# Reading an Antibody Interface, Substitution by Substitution

The target is an iron-sulfur cluster assembly protein from the bacterium *Desmospora*, and the binder is an antibody Fv made of a heavy and a light chain.

Target sequence: MEVIIEPNTHQRLMECRPTTDAALRLAALHEGCGCGATLLYEMNWDLPQPDDLRQEVGSITVVVDRESALYFDSTLQVEHLPDANGFSLKSANQIYLSNTAL

Starting design, heavy and light chains: VH: EVQLLESGGGLVQPGGSLRLSCAASGFTFNNVLMSWVRQAPGKGLELVSDIWIFGSNPATYYSDSVKDRFTISRDDSKNTLYLQMNSLRAEDTAVYYCTVQYKIDRYYWGQGTLVTVSS VL: DIQLTQSPSSLSASVGDRVTITCRASQSLEHKGGYSLHWYQQKPGKAPKLLIYRASSLQSGVPSRFSGSGSGTDFTLTISSLQPEDFATYYCQHFSNKSFTFGGGTKVEIK

Folding the sequences together gives this model.
């Protein structure tokens, strides 16, 4: 999985980051019964865990657990949305989060 | 289409070494989970090692049975996964499968390569 | 570390029979509301083939006579009407941050 963060978005993420040790966590969550479960996605600041998959995008560390990683496409883009005061997470094929606060 | 081709298996004496290769095609080689899974004759499946490519950072795992003897690696320029097997033992005799998974429902296996460790 | 126990280790059945195979985990396989428990079919001399992922989701190209169910620690693969081509060994498999584990397998013999 490759995460792309444009320079302007990167700068905004640095301004929002709660501590220098915080990482940007991507997660997939299941809601509903096992036979009809719906996938929901999360992007939030979190402390890295020993078994996380990690990559550095400039000064931002991105983490994902191994199970969650299988629900994302191979290339992801994080974008700052100035008008909505939030961020999006998407791939070429899917919008995972149209707007989320960090 | 995803294709995985293992090579490098053969007959080797105990204490010897082999290097397995897995040539991969039909997917973007970066940011995928790749594994070596083995099956001893007449036995079940056992994970040997895996490597997850995440950006430029590999994350590796080894089963306890092979830790410190086997090394998983990759060459992105050749789209190839490797397993360096040192200090081979009779219990390492198995068919070794290369696998790739890049989505929960996108999980693919090679044909396997036989490793026989005997005197 | 999570252990997977399959039952039975082998069975014989006739064409058209309903076949049920179980997989029990040493601890819950729940992760963020889902279950990372998968089922594979392996025919002699062939690589394993994914049948069911996430306990109950049917892989593309797999006949609808295959189904998966279960939650927590107890999972089931069902073949509703056994066909001659279903002669194989079936494995459950769990994948998580700390565990990549196969069950011991269930050999299904026709007749």

Residues are numbered sequentially along each chain. The structures and the effect of each sequence change are computed, inferred from how a structure prediction model rates the interface, and none of them is measured.

## Light-chain loops CDR-L1 and CDR-L2

The first step combines two CDR-L1 substitutions, light Gly33Ala/Ser36Arg. The result is far less likely to bind, by the model, so the starting design remains the best design so far. In that design, light Gly33 only brushes target His30, while light Ser36 hydrogen-bonds to target Glu67. With both changes, the model no longer settles on a placement for the antibody. Arginine's charge should suit Glu67, so its much greater size is the likelier problem, although the pair cannot show which substitution does the harm.

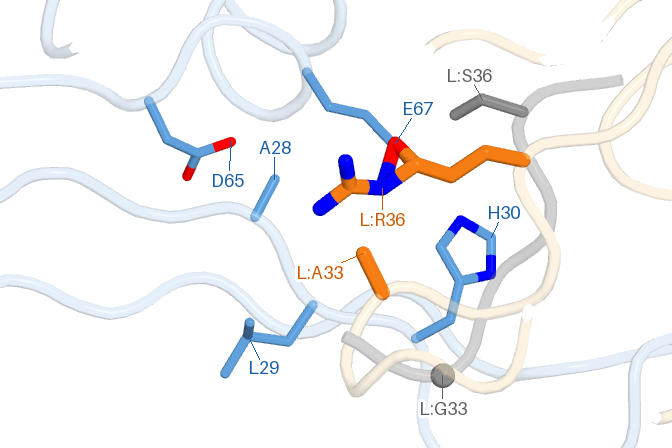
Light Ser36Arg and Gly33Ala near target residues Ala28, Leu29, His30, Asp65 and Glu67, with the old side chains in gray, the new ones in orange and the target's residues in blue. The close-ups each come from a single predicted structure, whose polar contacts are dashed; the description keeps to bonds found in a majority of the models.

The next step pairs light Lys32Ile in CDR-L1 with light Arg54Tyr in CDR-L2. This design too is far less likely to bind, by the model, and is set aside. Light Lys32 lies along target Ala27 and Leu29 and shares a backbone-backbone hydrogen bond with His30; light Arg54 rests against target His30 and Tyr71. Again the model finds no placement it trusts, so the new contacts cannot be read. Both substitutions remove a positive charge from a light chain that faces the acidic residues Asp65 and Glu67, which may be part of the reason.

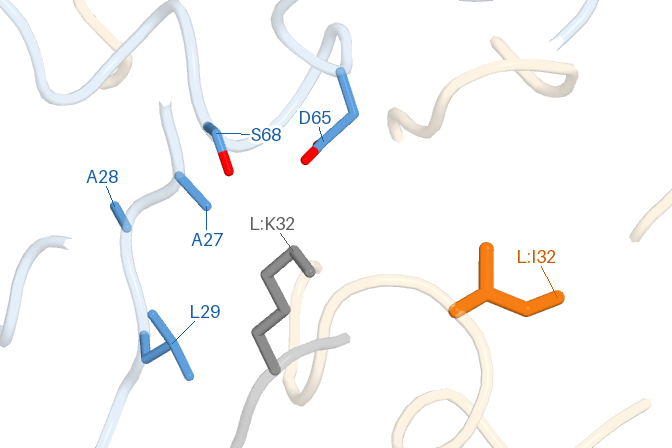
Light Lys32Ile, with the variant laid onto the earlier design's pose, near target residues Ala27, Ala28, Leu29, Asp65 and Ser68.

## Heavy-chain loop CDR-H2

A single substitution comes next, heavy Trp52Met. By the model, the new design is far more likely to bind, and it becomes the best design so far. Heavy Trp52 lies over target Leu53, Ala69 and Leu70; Met52 keeps Leu53 and adds Arg66, giving up the other two. Nearby, heavy Phe54 now reaches target Val3 and Val63, and light Asn97 gains a hydrogen bond to the backbone of Glu67. Methionine is still hydrophobic but slimmer than tryptophan, which probably lets the neighboring residues sit closer.

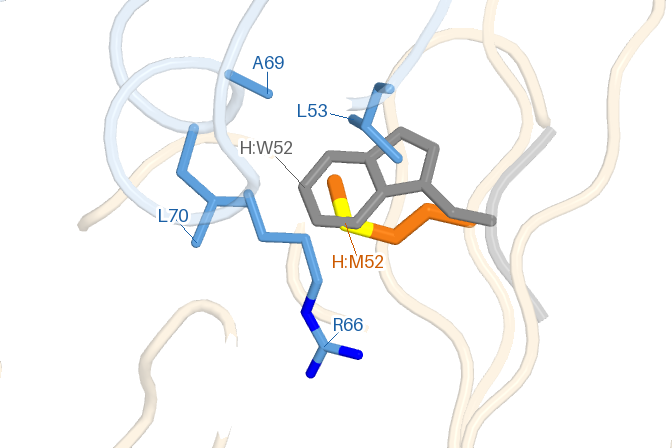
Heavy Trp52Met near target residues Leu53, Arg66, Ala69 and Leu70.

Heavy Gly55Asn is then tried together with light Lys98Arg in CDR-L3. The pair is far less likely to bind, by the model, and Met52 is carried forward without it. Heavy Asn55 keeps the backbone-backbone hydrogen bond that Gly55 makes with target Met1, and its side chain adds contact with Gln55. Light Arg98 stays against target Asp51, as Lys98 does. What disappears is the contact of heavy Phe54 with target Val3, Val62 and Val63. A side chain where glycine had none may push that neighbor away, though the two substitutions are not separated here.

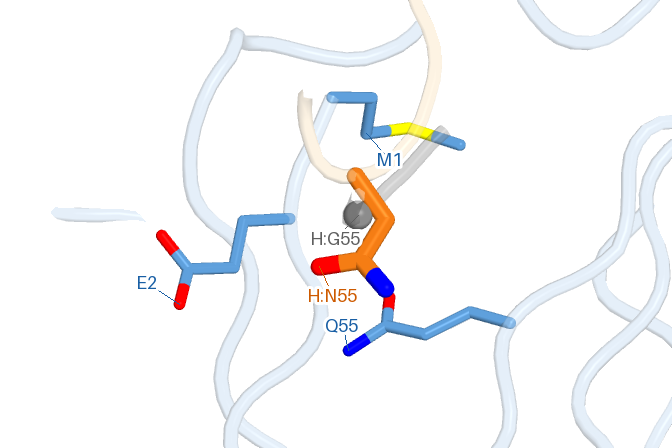
Heavy Gly55Asn near target residues Met1, Glu2 and Gln55.

Heavy Phe54Leu, tried alone, leaves the design about as likely to bind, by the model, so the best design so far keeps Phe54. The phenylalanine spreads across target Met1, Glu2, Val3, Leu53, Arg54, Gln55 and Val62 to Val64. Leucine holds on to Met1, Leu53, Arg54, Gln55 and Val64 only. Light Asn97 also trades its contact with target Asp65 for a backbone hydrogen bond to Arg66. Leucine is smaller but just as greasy, which may be enough for this mostly hydrophobic patch.

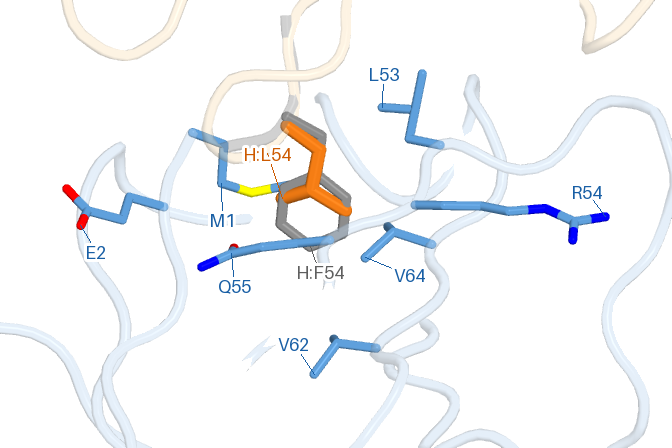
Heavy Phe54Leu near target residues Met1, Glu2, Leu53, Arg54, Gln55, Val62 and Val64.

In the following step, heavy Phe54Ile joins heavy Tyr102Leu from CDR-H3. The model sees no real difference in the likelihood of binding, and neither substitution is kept. Ile54 still covers target Met1, Leu53, Arg54 and Gln55 but leaves the valines. Heavy Tyr102 has no lasting contact with the target, and Leu102 merely grazes Phe72. As with leucine, a smaller hydrophobic side chain at heavy 54 seems to be tolerated.

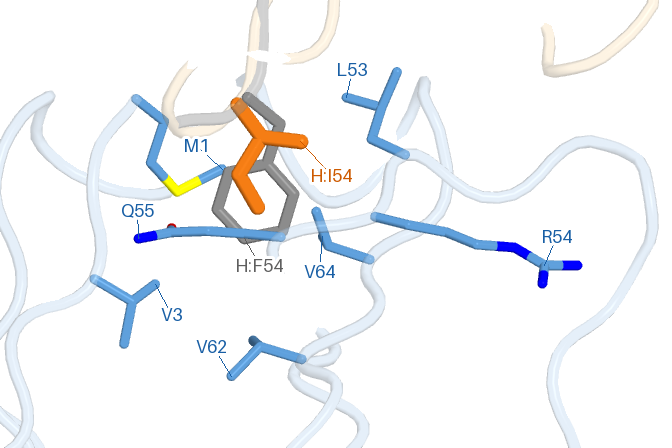
Heavy Phe54Ile near target residues Met1, Val3, Leu53, Arg54, Gln55, Val62 and Val64.

## Heavy-chain loop CDR-H3 and its neighbors

Heavy Lys103Trp is combined with light Lys32Val. By the model, this design is far less likely to bind, and both lysines stay. Heavy Lys103 rests on target Phe72 and forms a salt bridge with Asp73, while light Lys32 has the contacts described earlier. Once both are replaced, the antibody has no dependable predicted position. Tryptophan could still stack on Phe72 but cannot pair with Asp73's charge, a plausible cost that cannot be told apart from the loss of light Lys32.

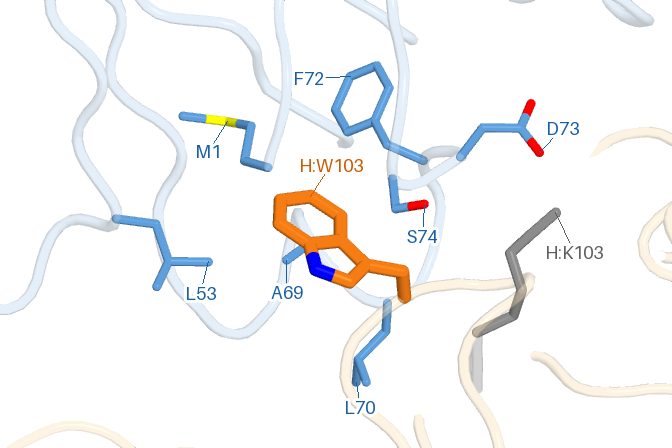
Heavy Lys103Trp near target residues Met1, Leu53, Ala69, Leu70, Phe72, Asp73 and Ser74.

Heavy Phe54Leu returns, now with heavy Tyr102Ala. This time the design is more likely to bind, by the model, and the pair enters the best design so far. Leu54 makes the same reduced set of contacts as when it was tried alone, and heavy residue 102 has no steady target contact before or after. Since Phe54Leu alone made no real difference, Tyr102Ala seems to matter, either by itself or in combination. The contacts do not say how.

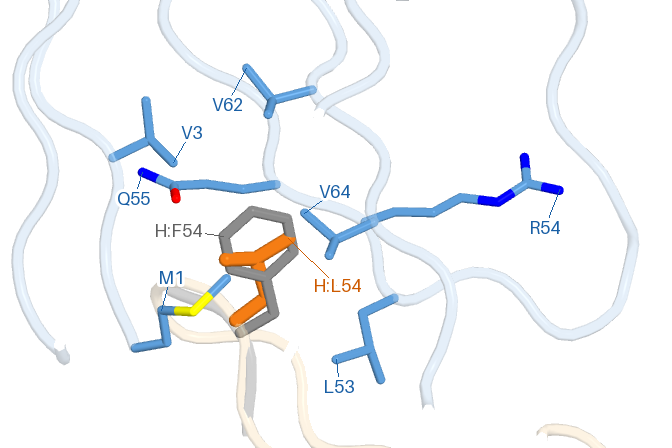
Heavy Phe54Leu near target residues Met1, Val3, Leu53, Arg54, Gln55, Val62 and Val64.

## Where CDR-L1 and CDR-L3 meet the helix

Light Gly34Tyr and light Ser96Thr are introduced together. The outcome is a design far less likely to bind, by the model, and it goes no further. On paper Tyr34 gains a good deal: where Gly34 only skims target His30, the tyrosine lies against His30 and Glu67 and hydrogen-bonds to Glu67. Light Lys32 also picks up a salt bridge with target Asp65. Yet light Ser96 had a backbone hydrogen bond to target Arg66 that Thr96 lacks, light His31 lets go of Asp65, and light Asn97 loses its bond to the backbone of Glu67. The bulk of tyrosine may be crowding out these neighbors.

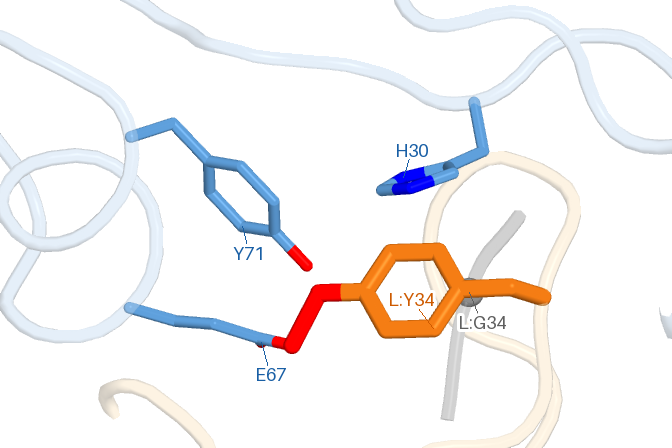
Light Gly34Tyr near target residues His30, Glu67 and Tyr71.

Heavy Ile104Val is a small trim in CDR-H3. By the model, the design is about as likely to bind as before, and Ile104 is retained. The backbone-backbone hydrogen bond with target Leu70 survives, as does contact with Tyr71; only the side chain's contact with Leu70 goes. The two side chains differ little in size and are equally nonpolar, which fits so mild a result.

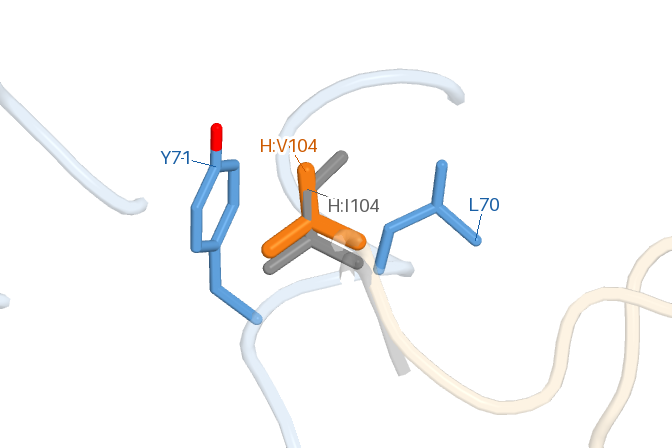
Heavy Ile104Val near target residues Leu70 and Tyr71.

Heavy Arg106Lys is paired with light Ser96Leu. The pair is far less likely to bind, by the model, and is dropped. Heavy Arg106 has only a glancing contact with target Asp73, and Lys106 has none that lasts. Light Ser96 sits against target Glu67 and bonds through its backbone to Arg66; Leu96 loses that bond and hardly meets Glu67. Light Arg54 gains a salt bridge with Glu67, but light His31 loses its hydrogen bond there and heavy Met52 leaves Arg66. A greasy leucine is probably a poor companion for these charged residues, although the heavy-chain change may contribute.

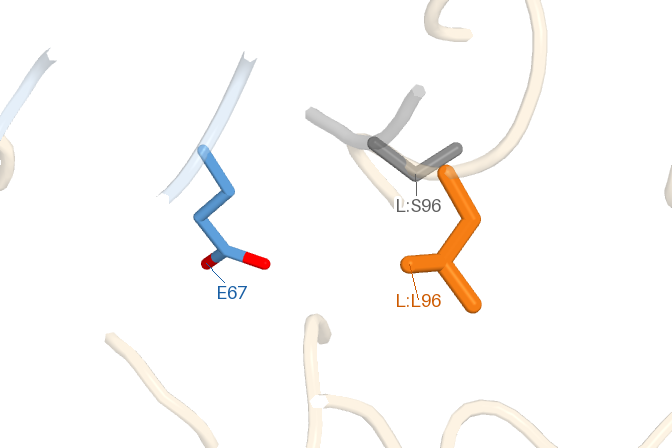
Light Ser96Leu near target residue Glu67.

Next come heavy Asp50Gly and light Phe95Leu. By the model, the combination is far less likely to bind, and the best design so far is unchanged. Heavy Asp50 forms a salt bridge with target Arg66, and light Phe95 lies against Arg66 and Leu70. Neither replacement keeps a steady target contact, and the antibody is predicted in a different arrangement. Losing a charge partner and an aromatic ring around the same arginine could explain the shift, but the shares of the two cannot be divided.

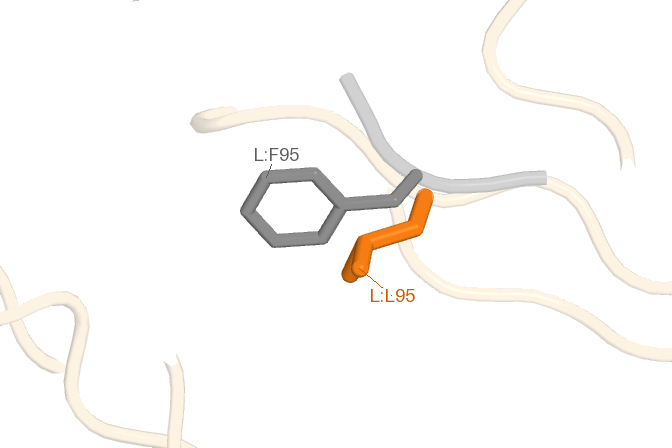
Light Phe95Leu, with the old binder laid onto the new pose, where no target residue is close enough to be drawn.

## The light chain's charged edge

Heavy Asn31Pro accompanies light Lys32Arg. The new design is more likely to bind, by the model, and both substitutions are carried forward. Heavy residue 31 has no steady target contact either way. Light Arg32 keeps the backbone-backbone hydrogen bond with target His30 and contact with Ala27, and adds a salt bridge with Asp65, despite lying near the like-charged Arg25. There are losses too: heavy Asn30 gives up a backbone bond with target Met1, and light His31 its bond to Glu67. The new charge pairing probably helps, but the proline's part is unknown.

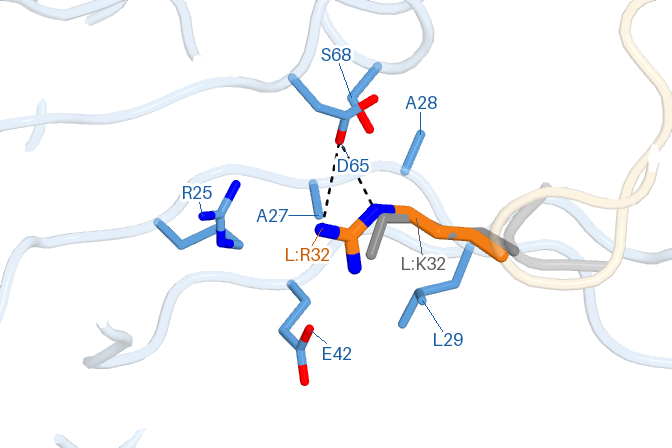
Light Lys32Arg near target residues Arg25, Ala27, Ala28, Leu29, Glu42, Asp65 and Ser68.

Light Lys98Thr removes a positive charge from CDR-L3. It leaves the design about as likely to bind, by the model, and Lys98 stays. The lysine rests against target Asp51, whereas the shorter, uncharged threonine only just meets it. That contact appears to carry little weight.

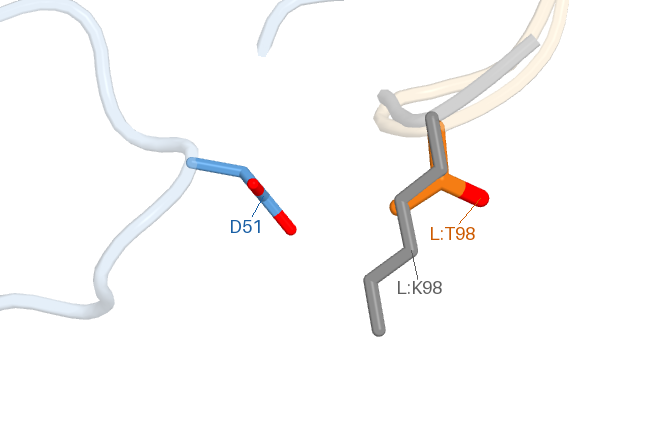
Light Lys98Thr near target residue Asp51.

## CDR-H3 against the helix, and the Arg66 salt bridge

Heavy Ile104Trp and heavy Tyr107Gln are made together. By the model, the result is more likely to bind, and it becomes the best design so far. Trp104 keeps the backbone-backbone hydrogen bond with target Leu70 and contact with Leu70 and Tyr71, and extends to Glu67. Heavy residue 107 has no steady target contact before or after. Light Ser36 loses its hydrogen bond to Glu67, and light Ser96 its contact there. The broad aromatic surface of tryptophan likely outweighs this, with any effect of Gln107 unresolved.

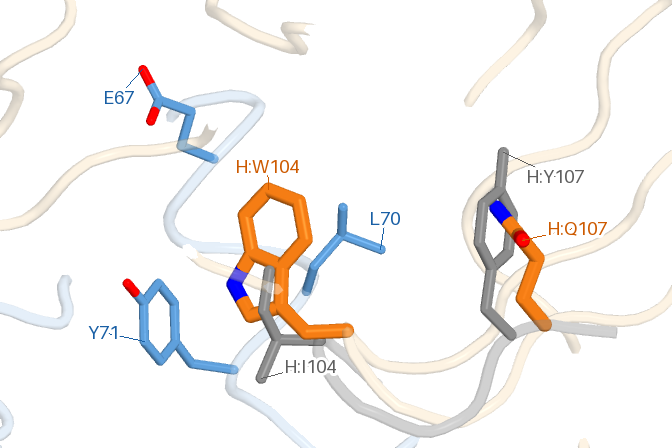
Heavy Ile104Trp and Tyr107Gln near target residues Glu67, Leu70 and Tyr71.

Heavy Trp104Met is then tried with light His31Lys. This design is less likely to bind, by the model, so Trp104 and His31 remain. Met104 keeps the backbone bond and still covers target Leu70 and Tyr71, but not Glu67. Light Lys31 forms a salt bridge with Glu67 in place of His31's hydrogen bond to Asp65. Meanwhile, light Arg32 loses its own salt bridge with Asp65. Added positive charge beside Arg32 may disturb it, and the narrower Met104 may also cost something.

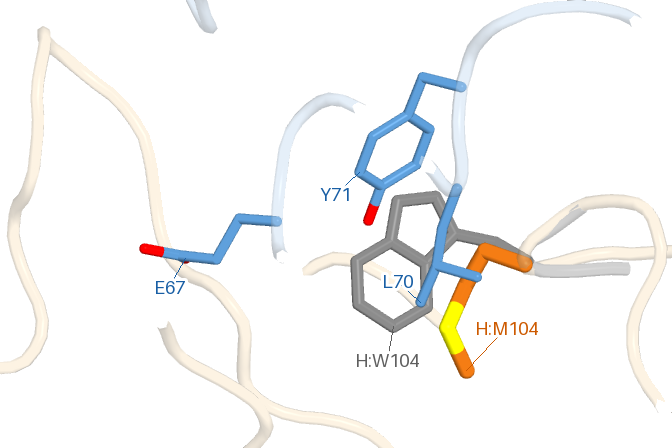
Heavy Trp104Met near target residues Glu67, Leu70 and Tyr71.

The last step is heavy Asp50Ser, alone. It is less likely to bind, by the model, and Asp50 stays. The salt bridge with target Arg66 vanishes and Ser50 makes no steady contact, even though light Asn97 moves against Arg66. Serine is polar but uncharged, so the missing charge is the simplest explanation.

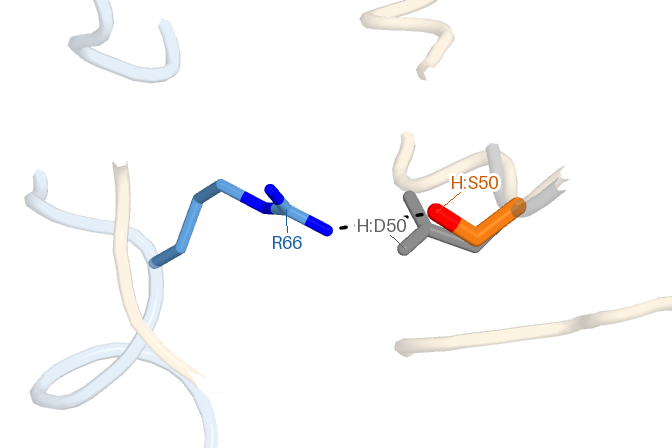
Heavy Asp50Ser near target residue Arg66.

## The finished interface

The overall best is the design that gained heavy Ile104Trp/Tyr107Gln. It also carries heavy Asn31Pro, Trp52Met, Phe54Leu and Tyr102Ala, and light Lys32Arg. By the model, it is far more likely to bind than the starting design.

Final design, heavy and light chains: VH: EVQLLESGGGLVQPGGSLRLSCAASGFTFNPVLMSWVRQAPGKGLELVSDIMILGSNPATYYSDSVKDRFTISRDDSKNTLYLQMNSLRAEDTAVYYCTVQAKWDRQYWGQGTLVTVSS VL: DIQLTQSPSSLSASVGDRVTITCRASQSLEHRGGYSLHWYQQKPGKAPKLLIYRASSLQSGVPSRFSGSGSGTDFTLTISSLQPEDFATYYCQHFSNKSFTFGGGTKVEIK

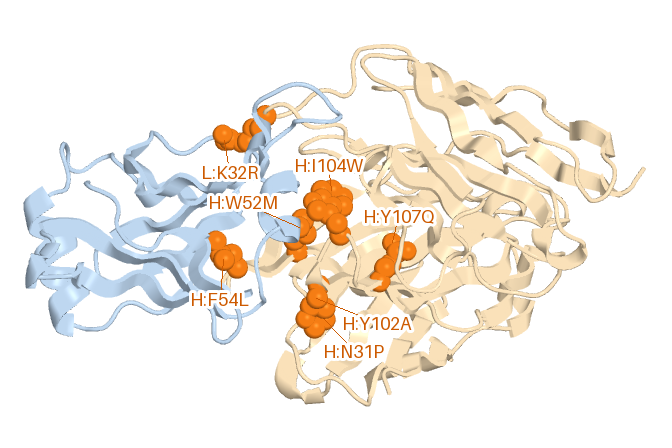
The whole final complex, with the target in pale blue, the binder in pale orange and the side chains that differ from the start as orange spheres.

## What this target wants from a binder

The predictions favor an acid at heavy 50 to pair with target Arg66; serine alone weakens the design, and glycine fails in a pair. Heavy 52 favors slim, flexible methionine over tryptophan. Heavy 54 needs a hydrophobic side chain, but leucine and isoleucine serve about as well as phenylalanine. At heavy 104, valine matches isoleucine, while broad tryptophan looks best over target Leu70 and Tyr71, though only paired steps support it.

On the light chain, a positive charge at residue 32 appears valuable, with arginine reaching target Asp65; isoleucine and valine there appear only in failed pairs. Heavy Lys103, light Arg54 and light Phe95 are best kept, with the same caution. Light Lys98 can be replaced by threonine at little predicted cost.

The predictions also advise against bulk at heavy Gly55 and light Gly34 and Ser36, and against altering light Ser96, though each warning comes from paired substitutions. More contacts do not guarantee a better design: light Tyr34 gains several and still falls far behind.